A tryptophan sits in a loop of the target, a DUF2750 domain-containing protein from Moraxellaceae, offering its broad aromatic face to a binder. The same site includes two strand methionines, a loop valine and several charged residues.

Target sequence: MQVPQPNMLELDAKARYKYFIQKIVAKREVWGLYHEGWAMSGTVGGNMALPLWPDAKYARLCNNRNWAKHQVQAMSLKTFVEQLIPLLIEKQCMASVFLTPDWNSVLVEPERLLADIKSYVYACFQAEKDQWPEQAHIHQAEPDLPTLSSPSIQ

Starting minibinder, 91 residues: SAFPGDDNEEDKNGKNLHYPKPIAPMRAKSKKELEEKLEKARKAAENIIKKFLKKSPPDPKFKTEIKITVDRENGEYVVELLVEIEQIKKN

Predicted structure:
């Protein structure tokens, strides 16, 4: 039975990963399932992974069975990058990005996920700078996760 | 001007990464394939537990449990695996 949706679930894995990165940066939030801690899954490879979603509606599709007691909950992108990613690195956990009800996700090391987030933030900053010239010295500053008051402040 | 309310330390600092660890369901069309999927599931569960215990100090004890169910749907076997790890608080 077909589900009439905007088809983000029908994107292949690479496209879902790119969409996830773009969405969490644009919204400055990442979604998970929470019940006295963030839900975790095991992988067939024997790793633990943190499932993450770009939007509440996709997390809600997986809020069932062993995760039925969890609540769909956002965390800020800042908290995710500064606190949760370092925890995943410390505990040698993976990220299970954009998990679908079919149990398809992009498994990625948290170091790689962080690098991809930072690259996209930097690319957004460069695109905005190209529309507002004469801010070249900003490129020499380290690309920390800037507060993306992107269109409204810069 | 951070988000004091957004990343409040009392408010889920990301320190609570625990609760049941399900593994993706696996399907098999024959008993031979089922045996292969069961062995794969068991090895995955053992690896999860092994990695968890290796990183945990031996003092706090943990109860570990592997639950495997096999059902039939549309002529196929469906294998579902759940790994539970729970800290035992004794006396």

Every complex here is modelled, and every binding outcome is a prediction from those models rather than a measurement. Each variant makes substitutions in the parent, the best binder so far, and is compared with it.

## Variant 1: positions 18 and 19

Binder His18 hydrogen-bonds to the backbone of target Glu36, while its strand neighbour Tyr19 grazes target His70. What follows from changing histidine 18 to arginine and tyrosine 19 to tryptophan?

Prediction: The variant is inferior by the score. No reliable binding arrangement emerges, and the effects of the two larger side chains cannot be separated.

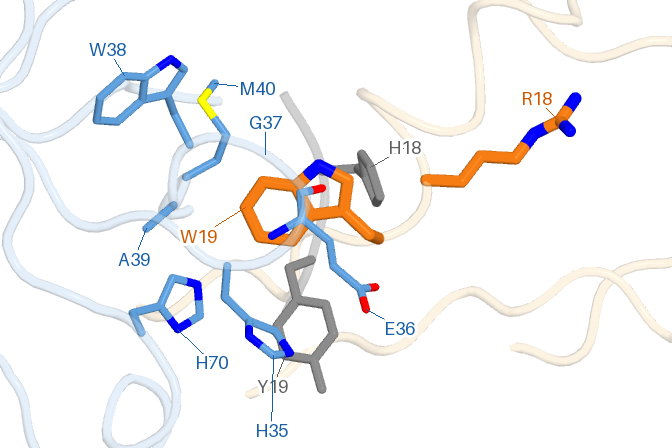
Histidine 18 to arginine and tyrosine 19 to tryptophan, with old side chains gray, new ones orange, and target residues including Glu36 and His70 blue. Each close-up shows one of several predicted models, with close polar atoms joined by dashes; the discussion ignores those that don't recur across predictions.

## Variant 2: position 22

In the same strand, Pro22 makes a backbone hydrogen bond with target Gly42 and nestles against Asn66, Trp67 and Trp103. How does proline 22 to lysine fare?

Prediction: It is predicted to impair binding, leaving the binder's placement uncertain. A compact ring probably suits the two tryptophans better than a flexible, charged chain.

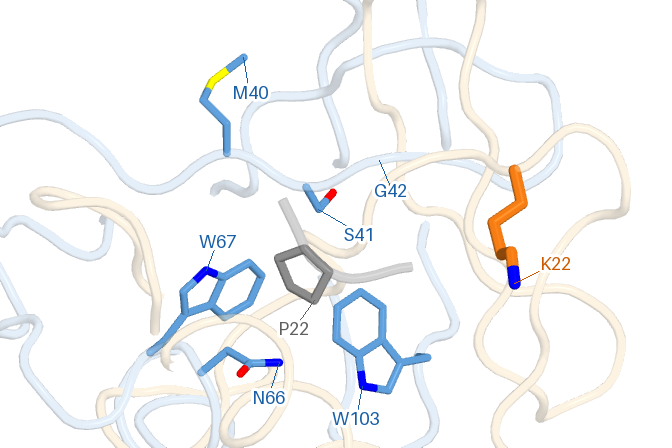
Proline 22 to lysine, overlaid on the parent's pose, with target Asn66, Trp67 and Trp103.

## Variant 3: position 44

Ala44, in the binder's first helix, rests against target Val44. Does the added bulk of alanine 44 to isoleucine matter?

Prediction: The score is essentially unchanged, so the parent stays. Isoleucine still meets the valine, but the binder shifts and its Lys40 loses that contact, perhaps cancelling any gain.

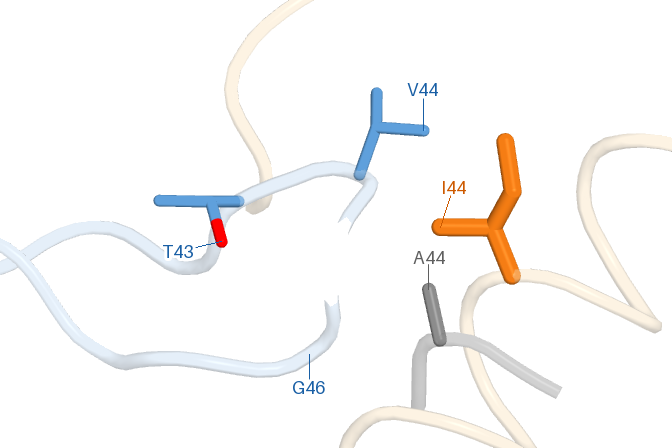
Alanine 44 to isoleucine, beside target Thr43, Val44 and Gly46.

## Variant 4: position 55

Further along that helix, Lys55 hydrogen-bonds to the backbone of target Lys91. What if the charge is reversed, with lysine 55 to aspartate?

Prediction: The substitution is expected to be damaging, and yields no dependable complex. Although an acid near a lysine looks attractive, short, charged aspartate may sit poorly beside backbone oxygens.

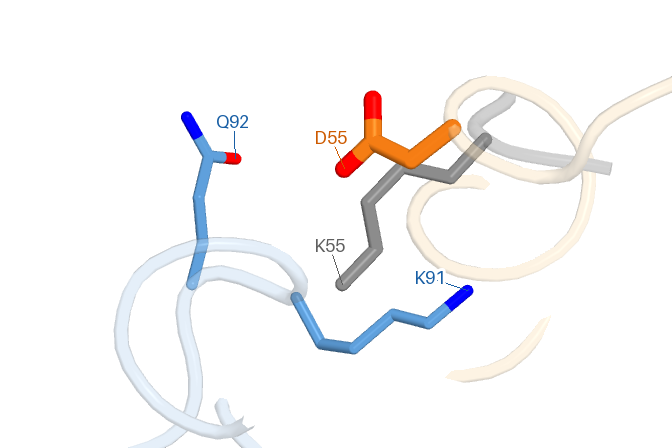
Lysine 55 to aspartate, near target Lys91 and Gln92.

## Variant 5: position 55

What happens when the side chain bonding to target Lys91 is removed altogether, through lysine 55 to glycine?

Prediction: Glycine is predicted to be tolerated, but is not kept. It has no stable target contact; elsewhere, binder His18 gains a hydrogen bond to target His70 and binder Lys21 leaves target Met48. The original hydrogen bond seems dispensable.

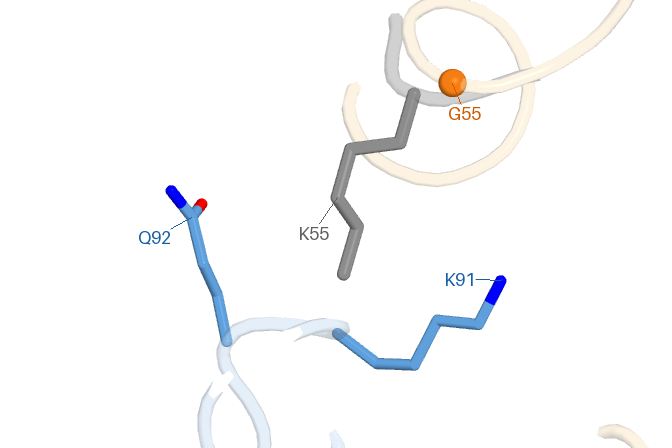
Lysine 55 to glycine, near target Lys91 and Gln92.

## Variant 6: position 55

Lysine 55 to valine also gives up the side-chain bond to target Lys91, this time for a small branched hydrocarbon. How does that trade work out?

Prediction: The variant is superior by the score and becomes the parent. The binder shifts, and Val55 lies against target Lys91 and Gln92. The carbon stems of these polar residues plausibly welcome a nonpolar partner.

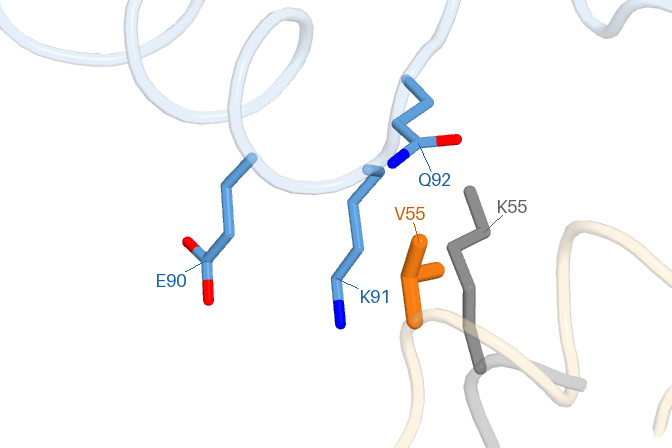
Lysine 55 to valine, with target Glu90, Lys91 and Gln92.

## Variant 7: position 10

Binder Glu10 lies in a loop and has no lasting contact with the target. Does glutamate 10 to lysine make a difference?

Prediction: It is predicted to impair binding severely, and the model cannot place the binder reliably. The contacts do not explain this result.

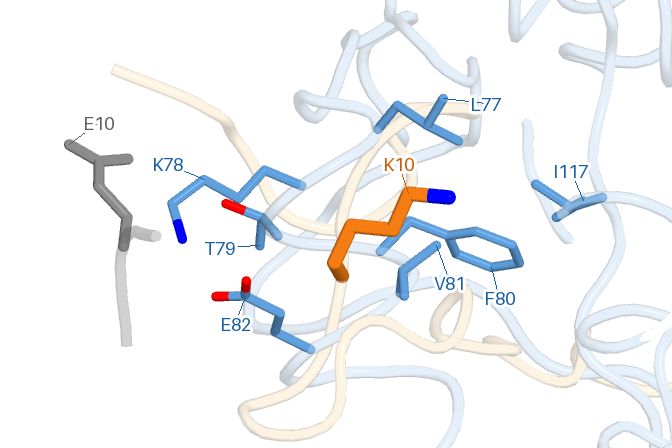
Glutamate 10 to lysine, overlaid on the parent's pose, with target Lys78, Thr79 and Glu82.

## Variant 8: position 17

From the same loop, Leu17 leans on target Met40 and Leu87. What does leucine 17 to arginine do here?

Prediction: The variant is far inferior by the score, with no convincing docked arrangement. Arginine probably brings a charge into a hydrophobic patch that offers it no partner.

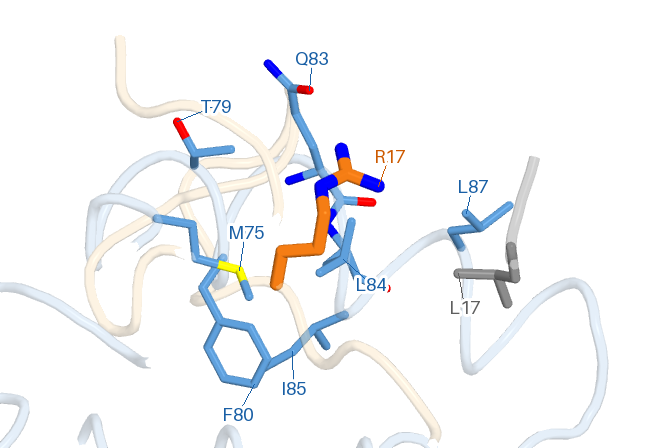
Leucine 17 to arginine, overlaid on the parent's pose, with target Gln83, Leu84 and Leu87.

## Variant 9: position 10

The parent still carries Glu10, without a regular target partner. What is the effect of glutamate 10 to leucine?

Prediction: Leucine is predicted to be advantageous and is carried forward. It reaches target Thr79 and Gln83, suggesting that a nonpolar side chain helps this loop settle where neither charged one does.

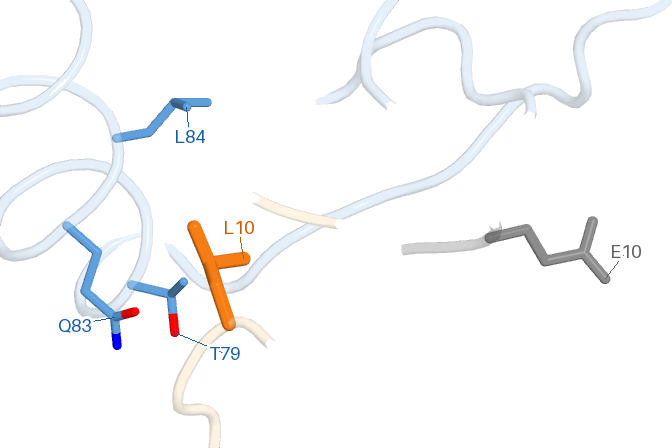
Glutamate 10 to leucine, with the old binder overlaid on the new pose, near target Thr79 and Gln83.

## Variant 10: position 18

Binder His18 now hydrogen-bonds to the backbone of target His35, touches His35 and Gly37, and pairs backbones with Trp38. How does histidine 18 to leucine compare?

Prediction: It is expected to be highly damaging, and the binding geometry becomes uncertain. Leucine has neither the flat ring nor the polar nitrogens of histidine, which may both help at this target loop.

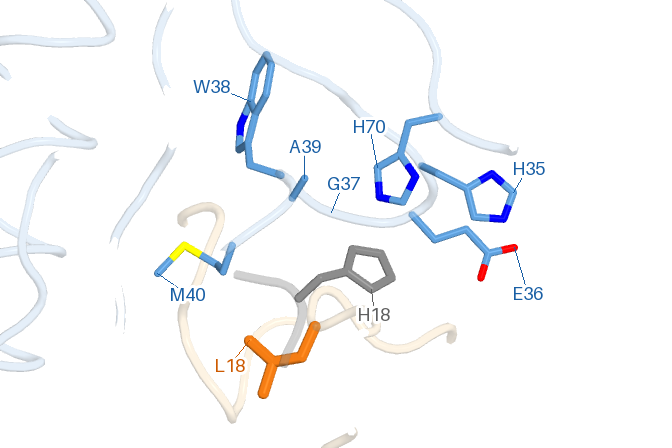
Histidine 18 to leucine, beside target His35, Gly37 and Trp38.

## Variant 11: position 21

In this parent, strand residue Lys21 only brushes target Met40. What comes of lysine 21 to phenylalanine?

Prediction: It is predicted to improve binding greatly, giving a new parent. Phe21 presses against target Met40, Ser41 and Met48, and flexible methionines likely mould well around its ring. The binder also shifts: its Phe3 gains target Leu87, Lys91 and Cys93, its Leu17 leaves Met40 and Leu87, and its Val55 leaves Gln92. The benefit may therefore extend beyond the ring itself.

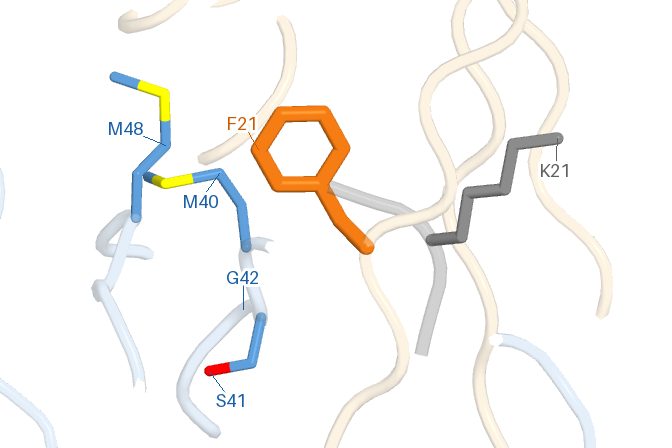
Lysine 21 to phenylalanine, with target Met40, Ser41 and Met48.

## Variant 12: position 23

Binder Ile23, in a loop, lies along target Gly42, Thr43 and Val44. How does the interface respond to isoleucine 23 to tyrosine?

Prediction: By the score, this variant is far inferior. Tyrosine keeps the first two contacts but loses the valine, which may prefer a branched aliphatic neighbour. Among other changes, binder Asp6 loses its salt bridge to target Lys91.

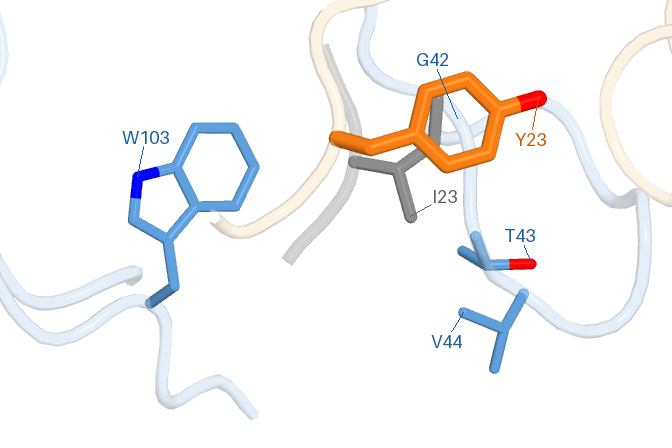
Isoleucine 23 to tyrosine, with target Gly42, Thr43 and Val44.

## Variant 13: position 40

Lys40, in the binder's first helix, also touches target Val44. Does lysine 40 to leucine alter the picture?

Prediction: Leucine is predicted to be tolerated, and the parent is retained. It makes the same contact, so lysine's carbon chain presumably already supplies enough nonpolar surface.

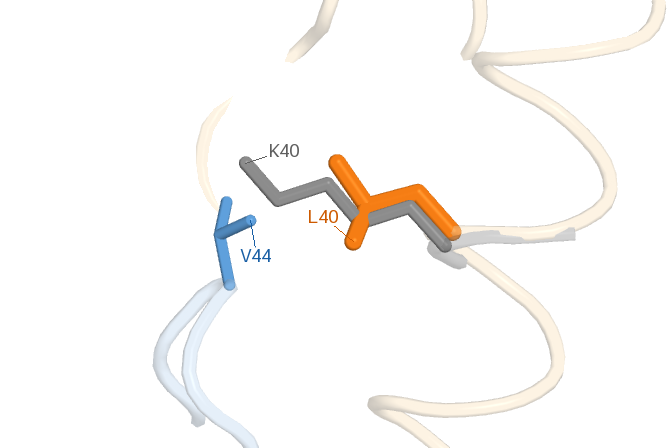
Lysine 40 to leucine, beside target Val44.

## Variant 14: positions 12 and 25

In the binder's loops, Lys12 skims target Glu36 and Pro25 rests on target Trp103. What results from lysine 12 to glutamine together with proline 25 to arginine?

Prediction: The pair is expected to impair binding strongly. Gln12 finds no steady partner, while Arg25 hydrogen-bonds to target Asn64 and touches Arg65 and Trp103. The binder moves, returning its Leu17 to target Met40 and Leu87 and pulling its Phe3 off Leu87, Lys91 and Cys93. That loss may outweigh the gains, though neither substitution can be blamed alone.

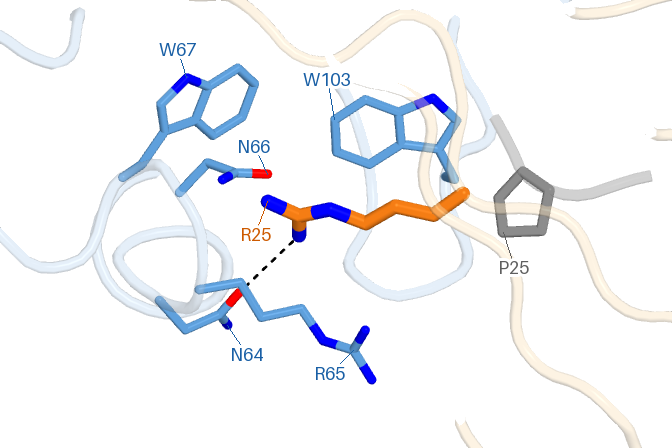
Proline 25 to arginine, with target Asn64, Arg65 and Trp103.

## Variant 15: position 55

Binder Val55 sits against target Lys91 and hydrogen-bonds to it through its own backbone. What does one more carbon do, in valine 55 to isoleucine?

Prediction: The two are about level by the score, and valine stays. Isoleucine touches target Met48 as well as Lys91, and either branched hydrophobic residue appears to serve.

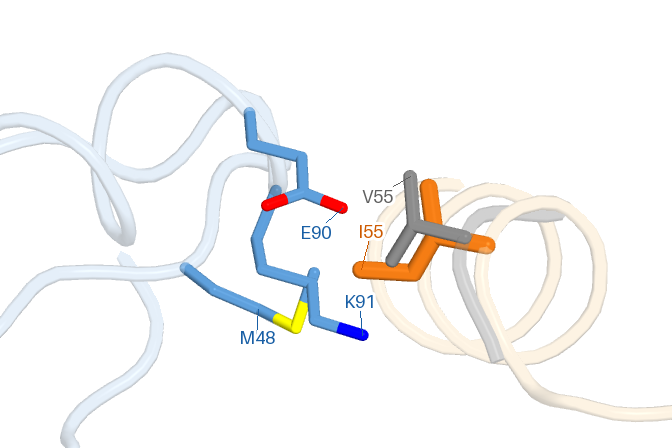
Valine 55 to isoleucine, with target Met48 and Lys91.

## Variant 16: position 22

Binder Pro22 still pairs with target Gly42 and meets Asn66, Trp67 and Trp103. Where does proline 22 to threonine lead?

Prediction: The variant is inferior by the score. Threonine keeps those contacts and adds hydrogen bonds to target Asn66 and the Met40 backbone, but the complex rearranges, moving binder Phe3 from its patch to target Val81, Ile117 and Lys118. As with lysine here, losing proline's rigid ring may be the cost.

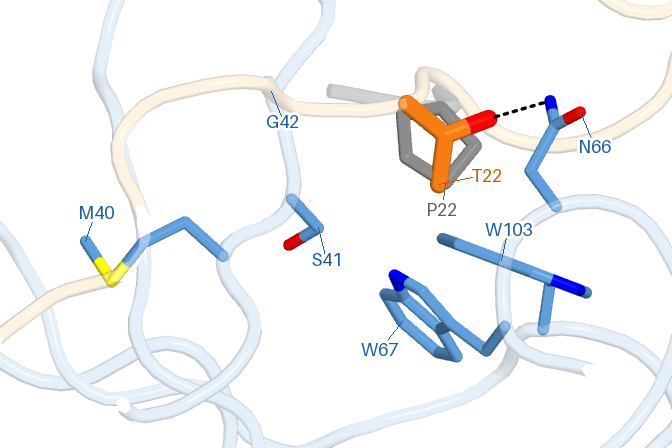
Proline 22 to threonine, with target Met40, Asn66, Trp67 and Trp103.

## Variant 17: positions 17 and 44

Binder Leu17 now lies against target Glu36, and binder Ala44 against target Val44. What happens with leucine 17 to arginine plus alanine 44 to serine?

Prediction: The combination is predicted to be advantageous and becomes the parent. Arg17 forms a salt bridge with the glutamate, while Ser44 keeps the valine contact and hydrogen-bonds to its backbone. Either or both may contribute. The contrast with variant 8 plausibly reflects position 17 now facing an acid instead of a hydrophobic patch.

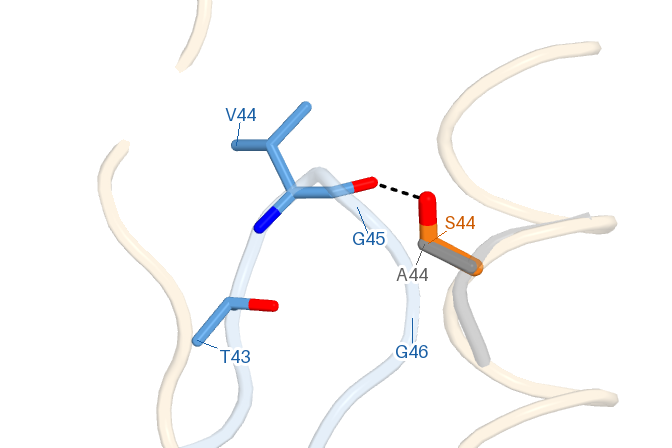
Alanine 44 to serine, with target Thr43, Val44 and Gly45.

## Variant 18: position 2

Near the binder's amino terminus, Ala2 shares a backbone hydrogen bond with target Trp38. How does alanine 2 to valine fare?

Prediction: Computed binding is about the same, so alanine remains. Valine preserves the bond and reaches target Leu87, but binder Asp6 loses its salt bridge to target Lys91, possibly an even trade.

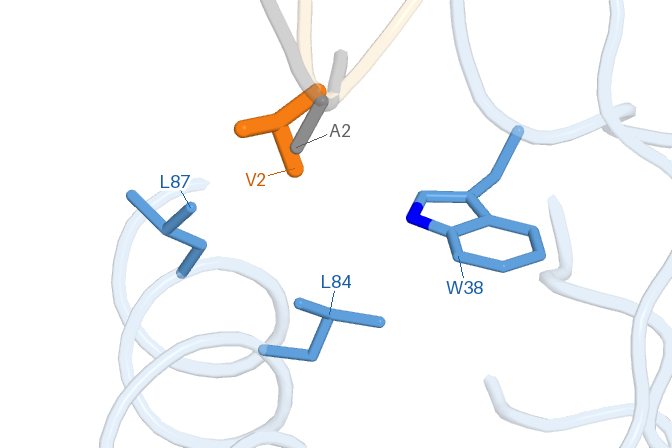
Alanine 2 to valine, with target Trp38, Leu84 and Leu87.

## What the target favors

The best design overall is variant 17, far superior to the start by the score and confidently modelled at its interface. It carries glutamate 10 to leucine, leucine 17 to arginine, lysine 21 to phenylalanine, alanine 44 to serine and lysine 55 to valine.

Final sequence: SAFPGDDNELDKNGKNRHYPFPIAPMRAKSKKELEEKLEKARKSAENIIKKFLKVSPPDPKFKTEIKITVDRENGEYVVELLVEIEQIKKN

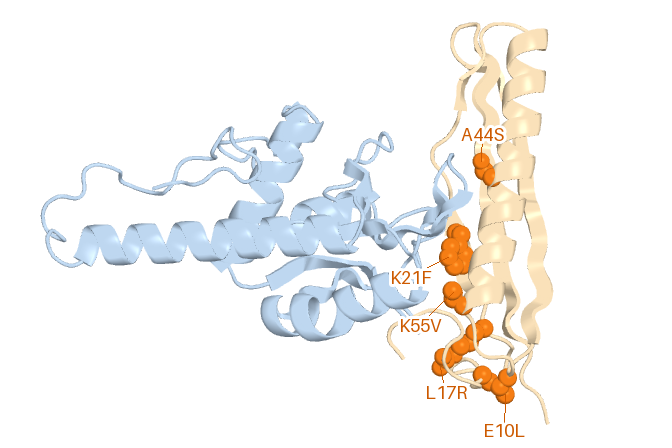
The final complex, with the target pale blue, the binder pale orange, and side chains that differ from the start as orange spheres.

The predictions favor an interface centred on binder positions 21 to 23: an aromatic ring at 21 against target Met40 and Met48, proline at 22 against Trp67 and Trp103, and isoleucine at 23 along Gly42 to Val44. Binder Phe3 covers the target patch around Leu87, Lys91 and Cys93, and both variants that dislodge it are inferior by the score.

Around this centre, the models favor histidine at binder position 18 and a branched hydrophobic residue at 55. Leucine is preferred at 10, although its contacts do not persist in the final complex. Arginine at 17 and serine at 44 are favored as a pair, once position 17 faces target Glu36. Binder positions 2 and 40 accept the aliphatic replacements tried.

The predictions argue against lysine at binder position 10, aspartate at 55, tyrosine at 23, replacing Pro22, and pointing a charge at the target's hydrophobic patch. They also suggest that extra hydrogen bonds are a poor bargain when they come at the expense of hydrophobic packing elsewhere.